# Reading the interface between a minibinder and a gamma carbonic anhydrase family protein

The starting design was a 93-residue minibinder with four helices, set against a gamma carbonic anhydrase family protein from Candidatus Naiadarchaeales. All structures and effects on binding described here were computed, so they are plausible estimates rather than measurements.

Target sequence: MKKSKLQFIHPKATVVGSVKLGKYVSIWPGAVLRGDFHKIEVGDYTNVQDNAVLHGSHTKPAIVGNNVSIGHGAIVHGCTIGDYVLVGMGAIILSGAKIANNCFIGAGALVPEDAKLESGVYVGVPARKFRDMKKGDHDYIRKNALDYWEMAQKYMRNK

Starting design: HSATRAEIESIVAELASIRARAERLEGDPMGLRNFARRTSDRVIELAERLVALIPSAPPDAETDELLDIAADNLFFMGAPHFDVREALDRRRS

The predicted pose of the binder on its target:
Amino acid sequence: MKKSKLQFIHPKATVVGSVKLGKYVSIWPGAVLRGDFHKIEVGDYTNVQDNAVLHGSHTKPAIVGNNVSIGHGAIVHGCTIGDYVLVGMGAIILSGAKIANNCFIGAGALVPEDAKLESGVYVGVPARKFRDMKKGDHDYIRKNALDYWEMAQKYMRNK
Amino acid sequence: HSATRAEIESIVAELASIRARAERLEGDPMGLRNFARRTSDRVIELAERLVALIPSAPPDAETDELLDIAADNLFFMGAPHFDVREALDRRRS
């Protein structure tokens, strides 16, 4: 009887050093999780999409909560991200930033060092609050996280 | 209004074009980051224009389908897609 895998790590992804992955995590082609300077933690149902980078700083880990989507090409560096967060494609989150639960970080946004973002939708360079989160935003973030795990299961069953 | 429909169609086509370009850049992380940064303001502007147009949009299934497509494209690009969805729901009720 074949045991179900609890994570999906694509063969072209790089996961090195001190990296803790939760259940139902998916890591996609070209993604780099590098836990050398400091540890990396990724919570349950979180996806790290194509060519995204998670890296700890000299003094701070990269900690990502549950049900987070880290978009294509995003950079998450030495920061803490809560639960139910979407990090848009190409967004950059710099060292010491703290992103609360229920945030939507727009594509291409730059979250500066040590920024503290409460729940909300943030866009731009530097990232600024565009508006409050709505239930629909949370529902879509939750759905996206589940969809990525479903896609990972299909990939693992098929080539 | 046929003019309102035409403007919605133009916006949806532009959002689809921007998404298609982003998808072609998925293997080029520097290019994708540069493209996302350069188009972010435009995508937000298009979303805001759609929200403004929805109350006067023709109440038909074709227009609703276009708006659903726009919301999906906005979500892909990390833009305020639910503002479009919410506005559509309000005019339907």
């Amino acid at each position: 009887m074949k045991k179900s895998k609890l994570q999906f790590i694509h063969p072209k992804a790089t996961v090195v050093g001190s990296v803790k992955l939760g259940k139902y995590v998916s890591i996609w082609p070209g993604a780099v999780l590098r836990g050398d300077f400091h540890k990396i933690e990724v919570g349950d149902y979180t996806n790290v999409q194509d060519n995204a980078v998670l890296h700890g700083s000299h003094t701070k880990p990269a900690i990502v909560g549950n049900n987070v989507s880290i978009g294509h090409g995003a950079i998450v560096h030495g920061c803490t991200i809560g639960d139910y967060v979407l990090v848009g494609m190409g967004a950059i989150i710099l060292s010491g930033a703290k992103i609360a639960n229920n945030c939507f970080i727009g594509a291409g946004a730059l979250v500066p060092e040590d920024a503290k973002l409460e729940s909300g939708v943030y866009v731009g360079v530097p990232a600024r609050k565009f508006r409050d989160m709505k239930k629909g935003d949370h529902d879509y973030i939750r759905k996206n996280a589940l969809d990525y795990w479903e896609m990972a299961q299909k990939y693992m069953r098929n080539k | 209004h046929s003019a309102t429909r035409a403007e919605i169609e133009s916006i949806v086509a532009e959002l689809a074009s921007i998404r298609a370009r982003a998808e072609r850049l998925e293997g080029d992380p520097m290019g994708l980051r540069n493209f996302a940064r350069r188009t972010s303001d435009r995508v937000i502007e298009l979303a805001e224009r759609l929200v403004a147009l929805i109350p006067s949009a023709p109440p038909d299934a074709e227009t609703d389908e276009l708006l659903d497509i726009a919301a999906d494209n906005l979500f892909f690009m990390g833009a305020p897609h639910f503002d479009v969805r919410e506005a559509l729901d309000r005019r339907r009720s």

The binder's first two helices lay across target residues Asn51, His72 and Met89, with the second continuing toward the target's Val123 and Phe130. Helix 3 set hydrophobic side chains against target Leu86, Met89 and Tyr140. A short loop then led into helix 4, whose acidic residues paired with target Arg131 and Lys134.

Each mutant was made from the running best, initially this design, and compared with it.

## 1. E86D

Glu86, in binder helix 4, rested against target Lys134 and formed a salt bridge with it. The modeling suggested that replacing it with aspartate loosened binding to the target.

The mutant could not be placed reliably on the target, so its contacts were unknown. Aspartate keeps the charge but is one methylene shorter, which suggested that reach mattered here.

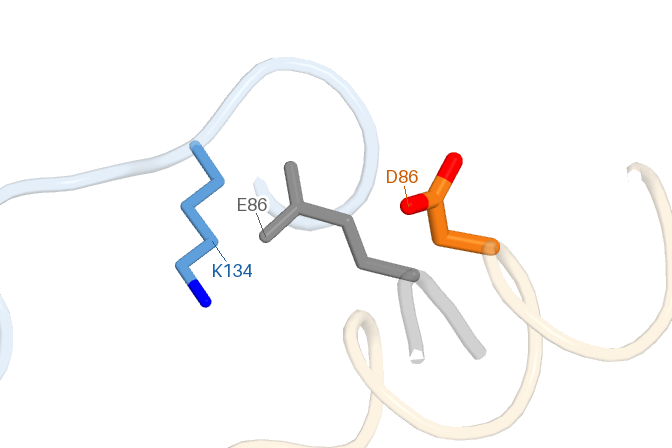
Binder replacement E86D beside target Lys134, with the old side chain in gray, the new one in orange and the target in blue. In every panel, a dashed line is a polar contact in that particular model; the text follows the consensus of the predictions, so the two can differ.

## 2. F76M, A79G and E86T

Binder Phe76 lay against target Met89, Ala79 grazed target Phe104, and Glu86 paired with target Lys134. Together, their replacements were predicted to weaken binding.

No dependable bound arrangement emerged. Losing an aromatic ring, making the loop more flexible and removing a negative charge could each have contributed, but their effects could not be separated.

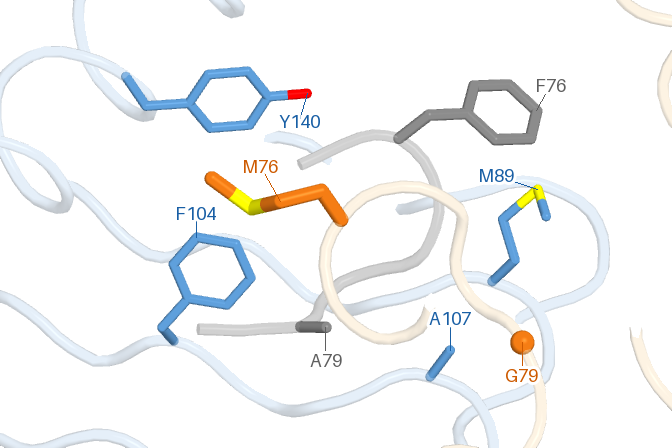
Binder replacements F76M and A79G with target Met89, Phe104, Ala107 and Tyr140.

## 3. R33S

Arg33, in binder helix 2, hydrogen-bonded to the backbone of target Gly73 and lay along the target's Ile75, Gly90 and Ile92. The computed verdict on the serine mutant was an impaired binder.

Its position on the target was uncertain. Arginine offers a long hydrocarbon stem with a hydrogen-bonding tip, and serine was probably too short to stand in for either.

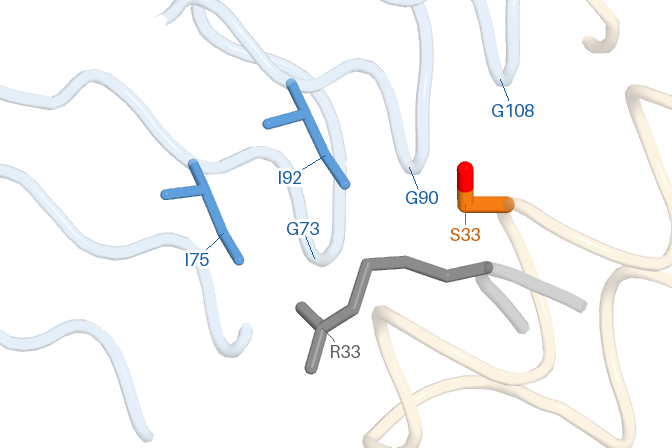
Binder replacement R33S with target Gly73, Ile75, Gly90 and Ile92.

## 4. L32D, R33K and F75T

Binder Leu32 touched target His72 and Met89, Arg33 bonded to target Gly73, and Phe75 met target Leu86, Tyr140 and Asn144. When binding was modeled for this mutant, the result was a loss relative to the running best.

The complex was too uncertain to inspect. Aspartate put a charge where a hydrophobic side chain had been, lysine lacked arginine's guanidinium group, and threonine has a modest helix propensity. Any of these might have been responsible.

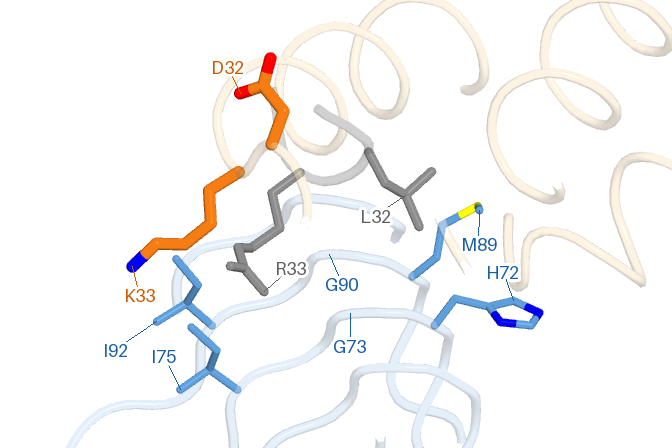
Binder replacements R33K and L32D with target His72, Gly73, Ile75, Met89 and Ile92.

## 5. L32P

Proline replaced binder Leu32, the helix 2 residue that leaned on target His72 and Met89. Taken alone, this mutant was expected to bind less tightly than the running best.

It had no well-defined placement. Proline lacks the amide hydrogen used in helical bonding and cannot reach as far as leucine, so it may have disturbed both the helix and its packing.

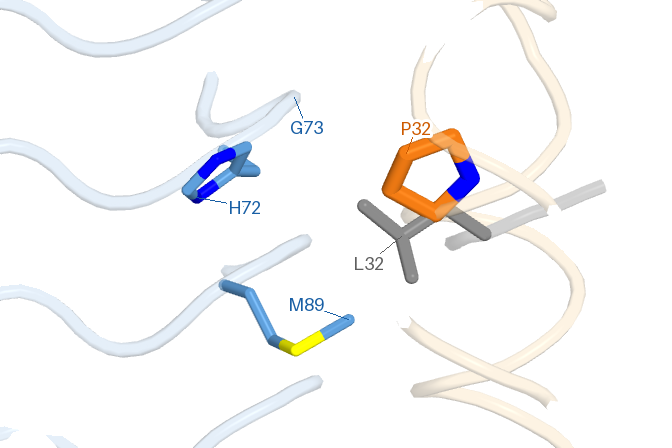
Binder replacement L32P with target His72, Gly73 and Met89.

## 6. G78L

Gly78, in the binder loop after helix 3, lightly brushed target Phe104, Gly106 and Ala107. If leucine took its place, the prediction went, binding would go down.

No trustworthy contacts could be read. The loop ran close to the target and plausibly needed either glycine's small size or its unusual backbone freedom.

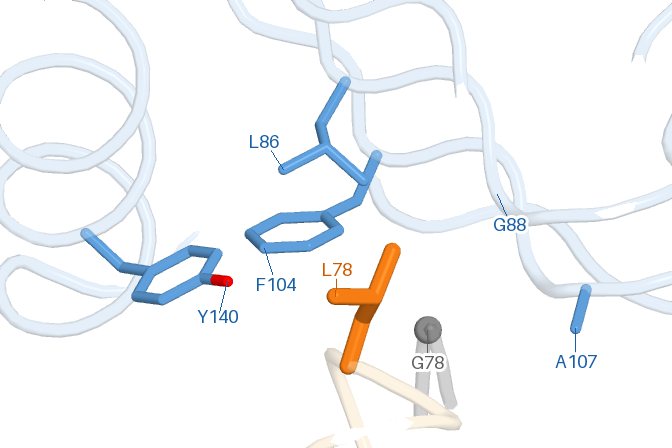
Binder replacement G78L with target Leu86, Gly88, Phe104, Ala107 and Tyr140.

## 7. R85F

Arg85, in binder helix 4, hydrogen-bonded to target Tyr140. The modeling suggested that phenylalanine at this position loosened binding.

How the mutant sat remained unresolved. A phenyl ring cannot supply arginine's hydrogen bond and is poorly suited to contact with water, either of which might explain the loss. The starting design was still the running best.

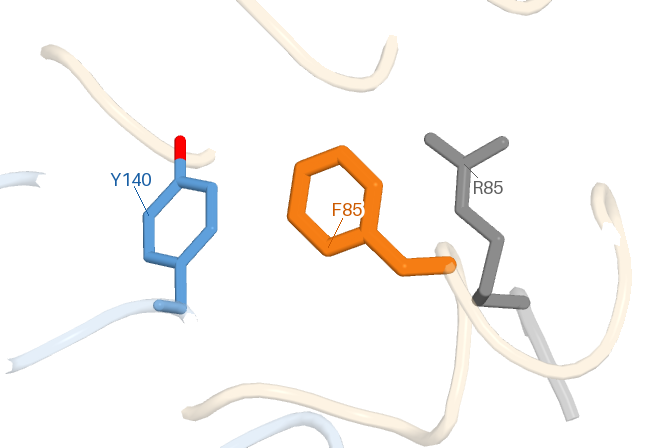
Binder replacement R85F with target Tyr140.

## 8. F82G

Phe82, at the start of binder helix 4, pressed against target Lys134, Gly136 and Tyr140. Its replacement by glycine was predicted to strengthen binding, and F82G was carried forward.

The ring's contacts disappeared, and the backbone of Gly82 hydrogen-bonded to target Asp137. The bulky ring had probably kept the main chain from this partner. The first turn of a helix has unpaired amide groups, which generally suit a nearby aspartate.

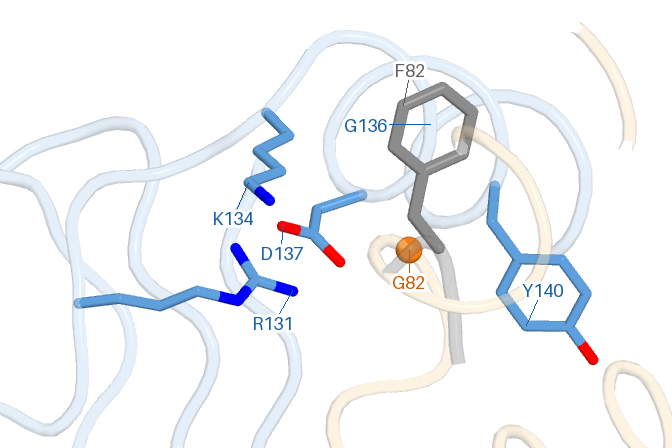
Binder replacement F82G with target Lys134, Gly136, Asp137 and Tyr140.

## 9. E26V

In the running best, binder Glu26 of helix 1 touched and hydrogen-bonded to target His72, bonded through its backbone to target Asn51, and lay near target Asp50. The computed verdict on valine was a greatly improved binder, and E26V joined F82G.

Val26 kept the backbone bond and nestled against target Asp50 and His72. Elsewhere, binder Leu32 gained contact with target Met89, and binder His81 with target Phe104. Binder Ser40 lost its bond to target Ala107, and binder Met77 left target Met89. The likeliest source of the gain was relief of repulsion between neighboring carboxylates, apparently worth more than the hydrogen bond to the histidine.

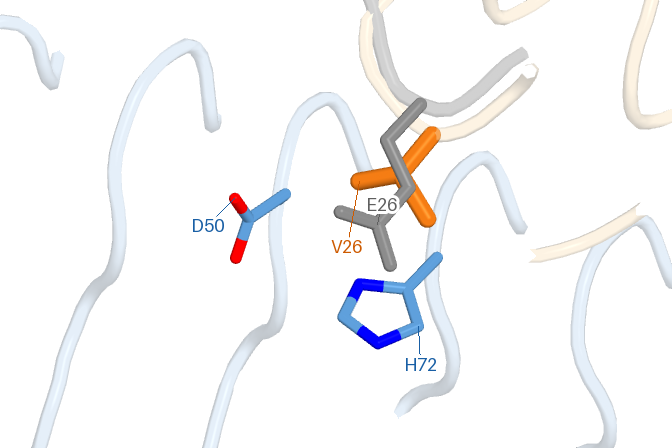
Binder replacement E26V with target Asp50 and His72.

## 10. A79I, D83E and L88R

Binder Ala79 skimmed target Phe104, Asp83 formed salt bridges with target Arg131 and Lys134, and Leu88 had no lasting target contact. Predicted binding showed a large loss relative to the running best, and the mutant was discarded.

Ile79 only grazed target Phe104 and Ala107, Glu83 paired with target Lys134 alone, and Arg88 found no regular partner. Binder Glu86 lost its salt bridge to that lysine, although helix 3 gained contacts with target His72 and Met89. A stiffer loop or rearranged charge pairs might have been at fault, but no single replacement could be blamed.

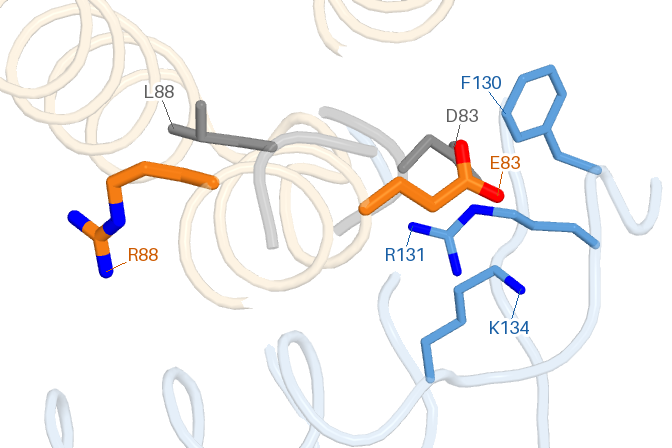
Binder replacements D83E and L88R with target Phe130, Arg131 and Lys134.

## 11. A13D, F75G and F76W

Binder Ala13 had no consistent target contact, Phe75 lay against target Leu86, Phe104, Tyr140 and Asn144, and Phe76 touched target Met89. Taken as a whole, this mutant was expected to bind more tightly than the running best, and all three replacements were kept.

Asp13 stayed out of the interface, the Gly75 backbone hydrogen-bonded to target Tyr140, and Trp76 rested on target His72. Binder Met77 gained packing and a main-chain hydrogen bond with target Met89, and binder Ser40 recovered its bond to target Ala107. The binder's Leu32, Ala36 and Pro80 each gave up some packing. Removing the ring at position 75 may have let the backbone settle closer, though the gain belonged to the combination.

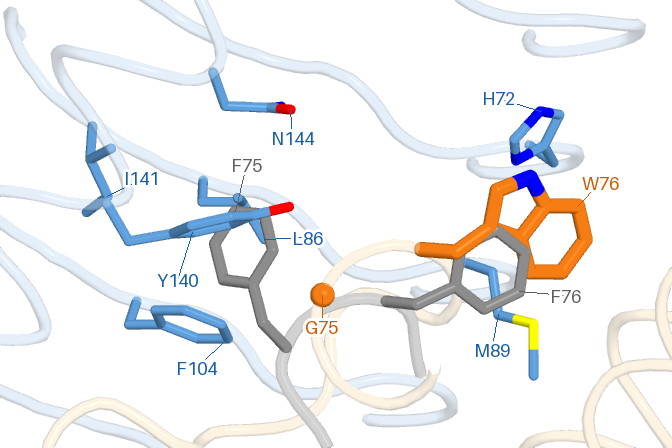
Binder replacements F75G and F76W with target His72, Leu86, Met89, Phe104, Tyr140 and Asn144.

## 12. G75W

Binder Gly75 now bonded through its backbone to target Tyr140. With tryptophan in its place, binding was predicted to go down sharply, so glycine stayed.

Trp75 covered target Leu86, Phe104, Tyr140 and Asn144, much as phenylalanine had, and some packing returned elsewhere. However, the backbone bond to the tyrosine vanished, as did the bond between binder Met77 and target Met89. Binder Pro80 also shifted from target Phe104 and Gly106 toward target Phe130. The large ring probably propped the main chain away, at a cost that added packing could not repay.

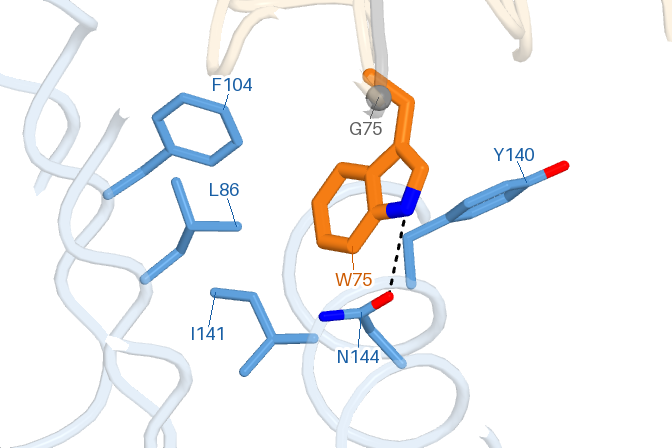
Binder replacement G75W with target Leu86, Phe104, Tyr140, Ile141 and Asn144.

## 13. G75Y, R85K and E86Y

Binder Gly75 and Arg85 both met target Tyr140. Binder Glu86 lay against target Lys134 and Gly136 and hydrogen-bonded to the backbone of target Lys135 and Gly136. The modeled complex suggested that the three replacements greatly loosened binding, and none was kept.

Tyr75 touched target Tyr140 without the backbone bond, while Lys85 and Tyr86 made no persistent contact. Binder Asp83 regained a salt bridge with target Lys134, but the main-chain bond from binder Met77 to target Met89 was again lost. This fitted the idea that bulk at position 75 obstructed the approach, although the lost helix 4 contacts could also have mattered.

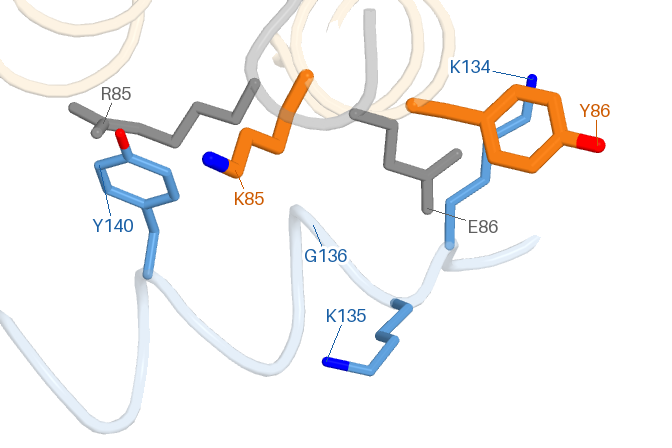
Binder replacements E86Y and R85K with target Lys134, Lys135, Gly136 and Tyr140.

## 14. I44L

Ile44, in binder helix 2, sat on target Val123 and Phe130. Leucine was predicted to leave binding essentially unchanged, and isoleucine was retained.

Leu44 touched only the valine. The bond from binder Ser40 to target Ala107 and the salt bridge from binder Asp83 to target Arg131 also disappeared. A similar hydrophobic side chain seemed sufficient, though the contacts did not explain why these losses cost so little.

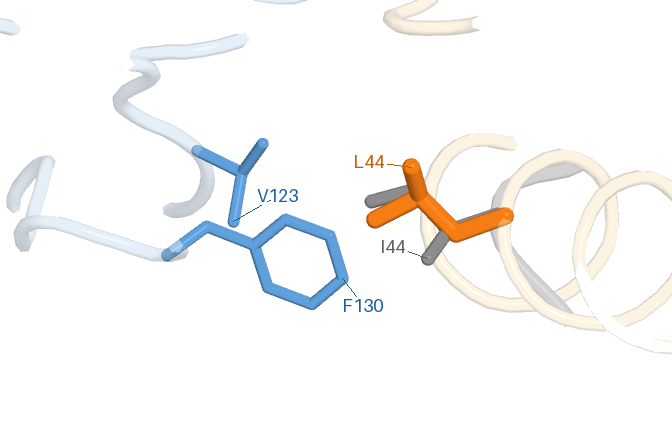
Binder replacement I44L with target Val123 and Phe130.

## 15. D83E

Binder Asp83 formed a salt bridge with target Arg131 and touched target Lys134. The computed verdict on glutamate was a roughly equivalent binder, so the running best stood.

Glu83 paired with the lysine instead, and binder Glu86 stopped packing against it. One salt bridge apparently substituted for another. This hinted that D83E alone had not caused the loss in mutant 10, although the surrounding sequence had since changed.

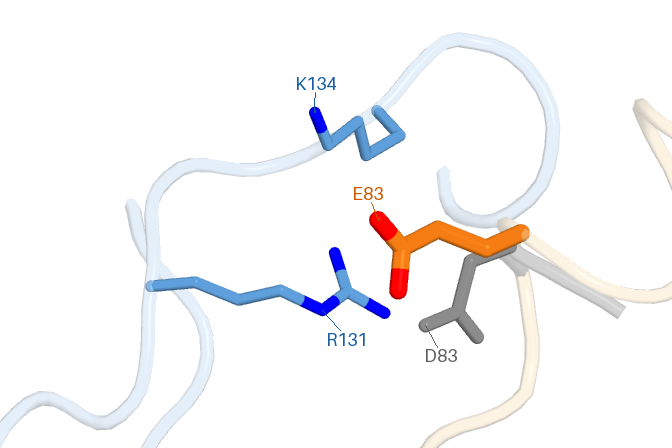
Binder replacement D83E with target Arg131 and Lys134.

## 16. E48R

Glu48, in binder helix 2, made only glancing contact with target Phe130. When binding was modeled with arginine there, the result was near parity with the running best, and the replacement was not adopted.

Arg48 had no stable partner on the target. The position probably lay too far toward the rim for a charge reversal to matter.

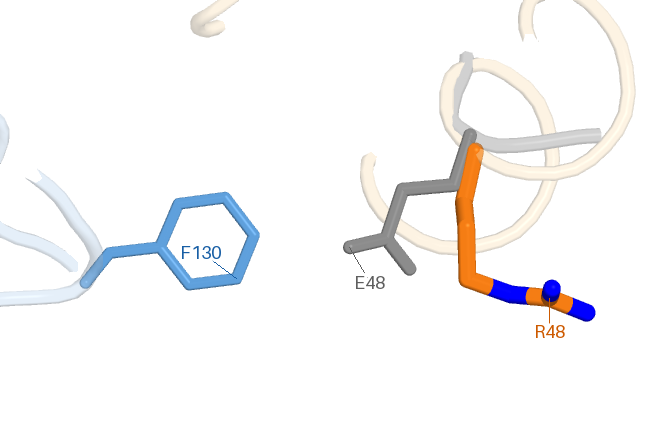
Binder replacement E48R with target Phe130.

## 17. S56D

Ser56, in binder helix 2, had no sustained contact with the target. With aspartate there, binding was expected to stay about flat, and serine remained.

Asp56 was likewise out of contact, so its charge presumably faced solvent.

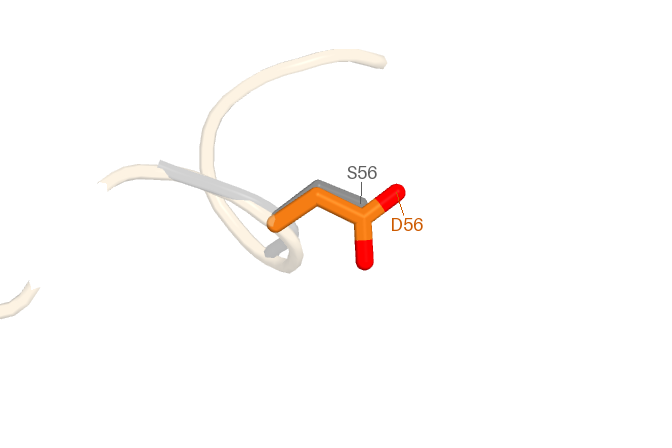
Binder replacement S56D, with no target residue near enough to be drawn.

## The overall best design

The best design was mutant 11, which carried A13D, E26V, F75G, F76W and F82G. It was predicted to bind far better than the starting design, and its interface was modeled with confidence.

Final sequence: HSATRAEIESIVDELASIRARAERLVGDPMGLRNFARRTSDRVIELAERLVALIPSAPPDAETDELLDIAADNLGWMGAPHGDVREALDRRRS

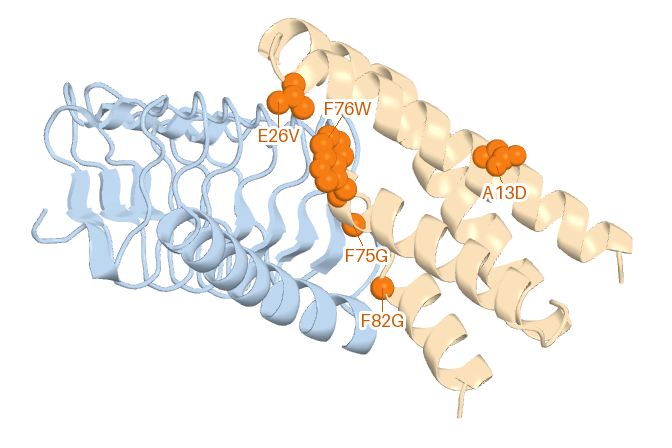
The final complex, with the target in pale blue, the binder in pale orange and the side chains that differ from the start as orange spheres.

## What this target wanted from a binder

The predictions favored a close approach by the binder's main chain. Glycines at binder positions 75, 78 and 82 made backbone hydrogen bonds to target Tyr140, Ala107 and Asp137, respectively, while binder Met77 bonded to the backbone of target Met89.

Around these bonds, they favored nonpolar packing: binder Val26 beside target Asp50, Leu32 against target His72, and isoleucine or leucine at position 44 over target Val123. Binder Trp76 and Pro80 also packed against the target, though neither was tested alone.

The favored charged residues mostly had long reach: binder Arg33 extended to target Gly73, Arg85 to target Tyr140, and Glu86 to the target segment from Lys134 to Gly136. Either acid served at binder position 83, and positions 48 and 56 tolerated the charge changes tried.

The predictions argued against placing an acid at binder position 26, shortening Arg33 or Glu86, and introducing proline at 32 or phenylalanine at 85. They also disfavored bulky side chains at 75, 78 and 82, where leaving room for the backbone appeared more valuable than extra packing.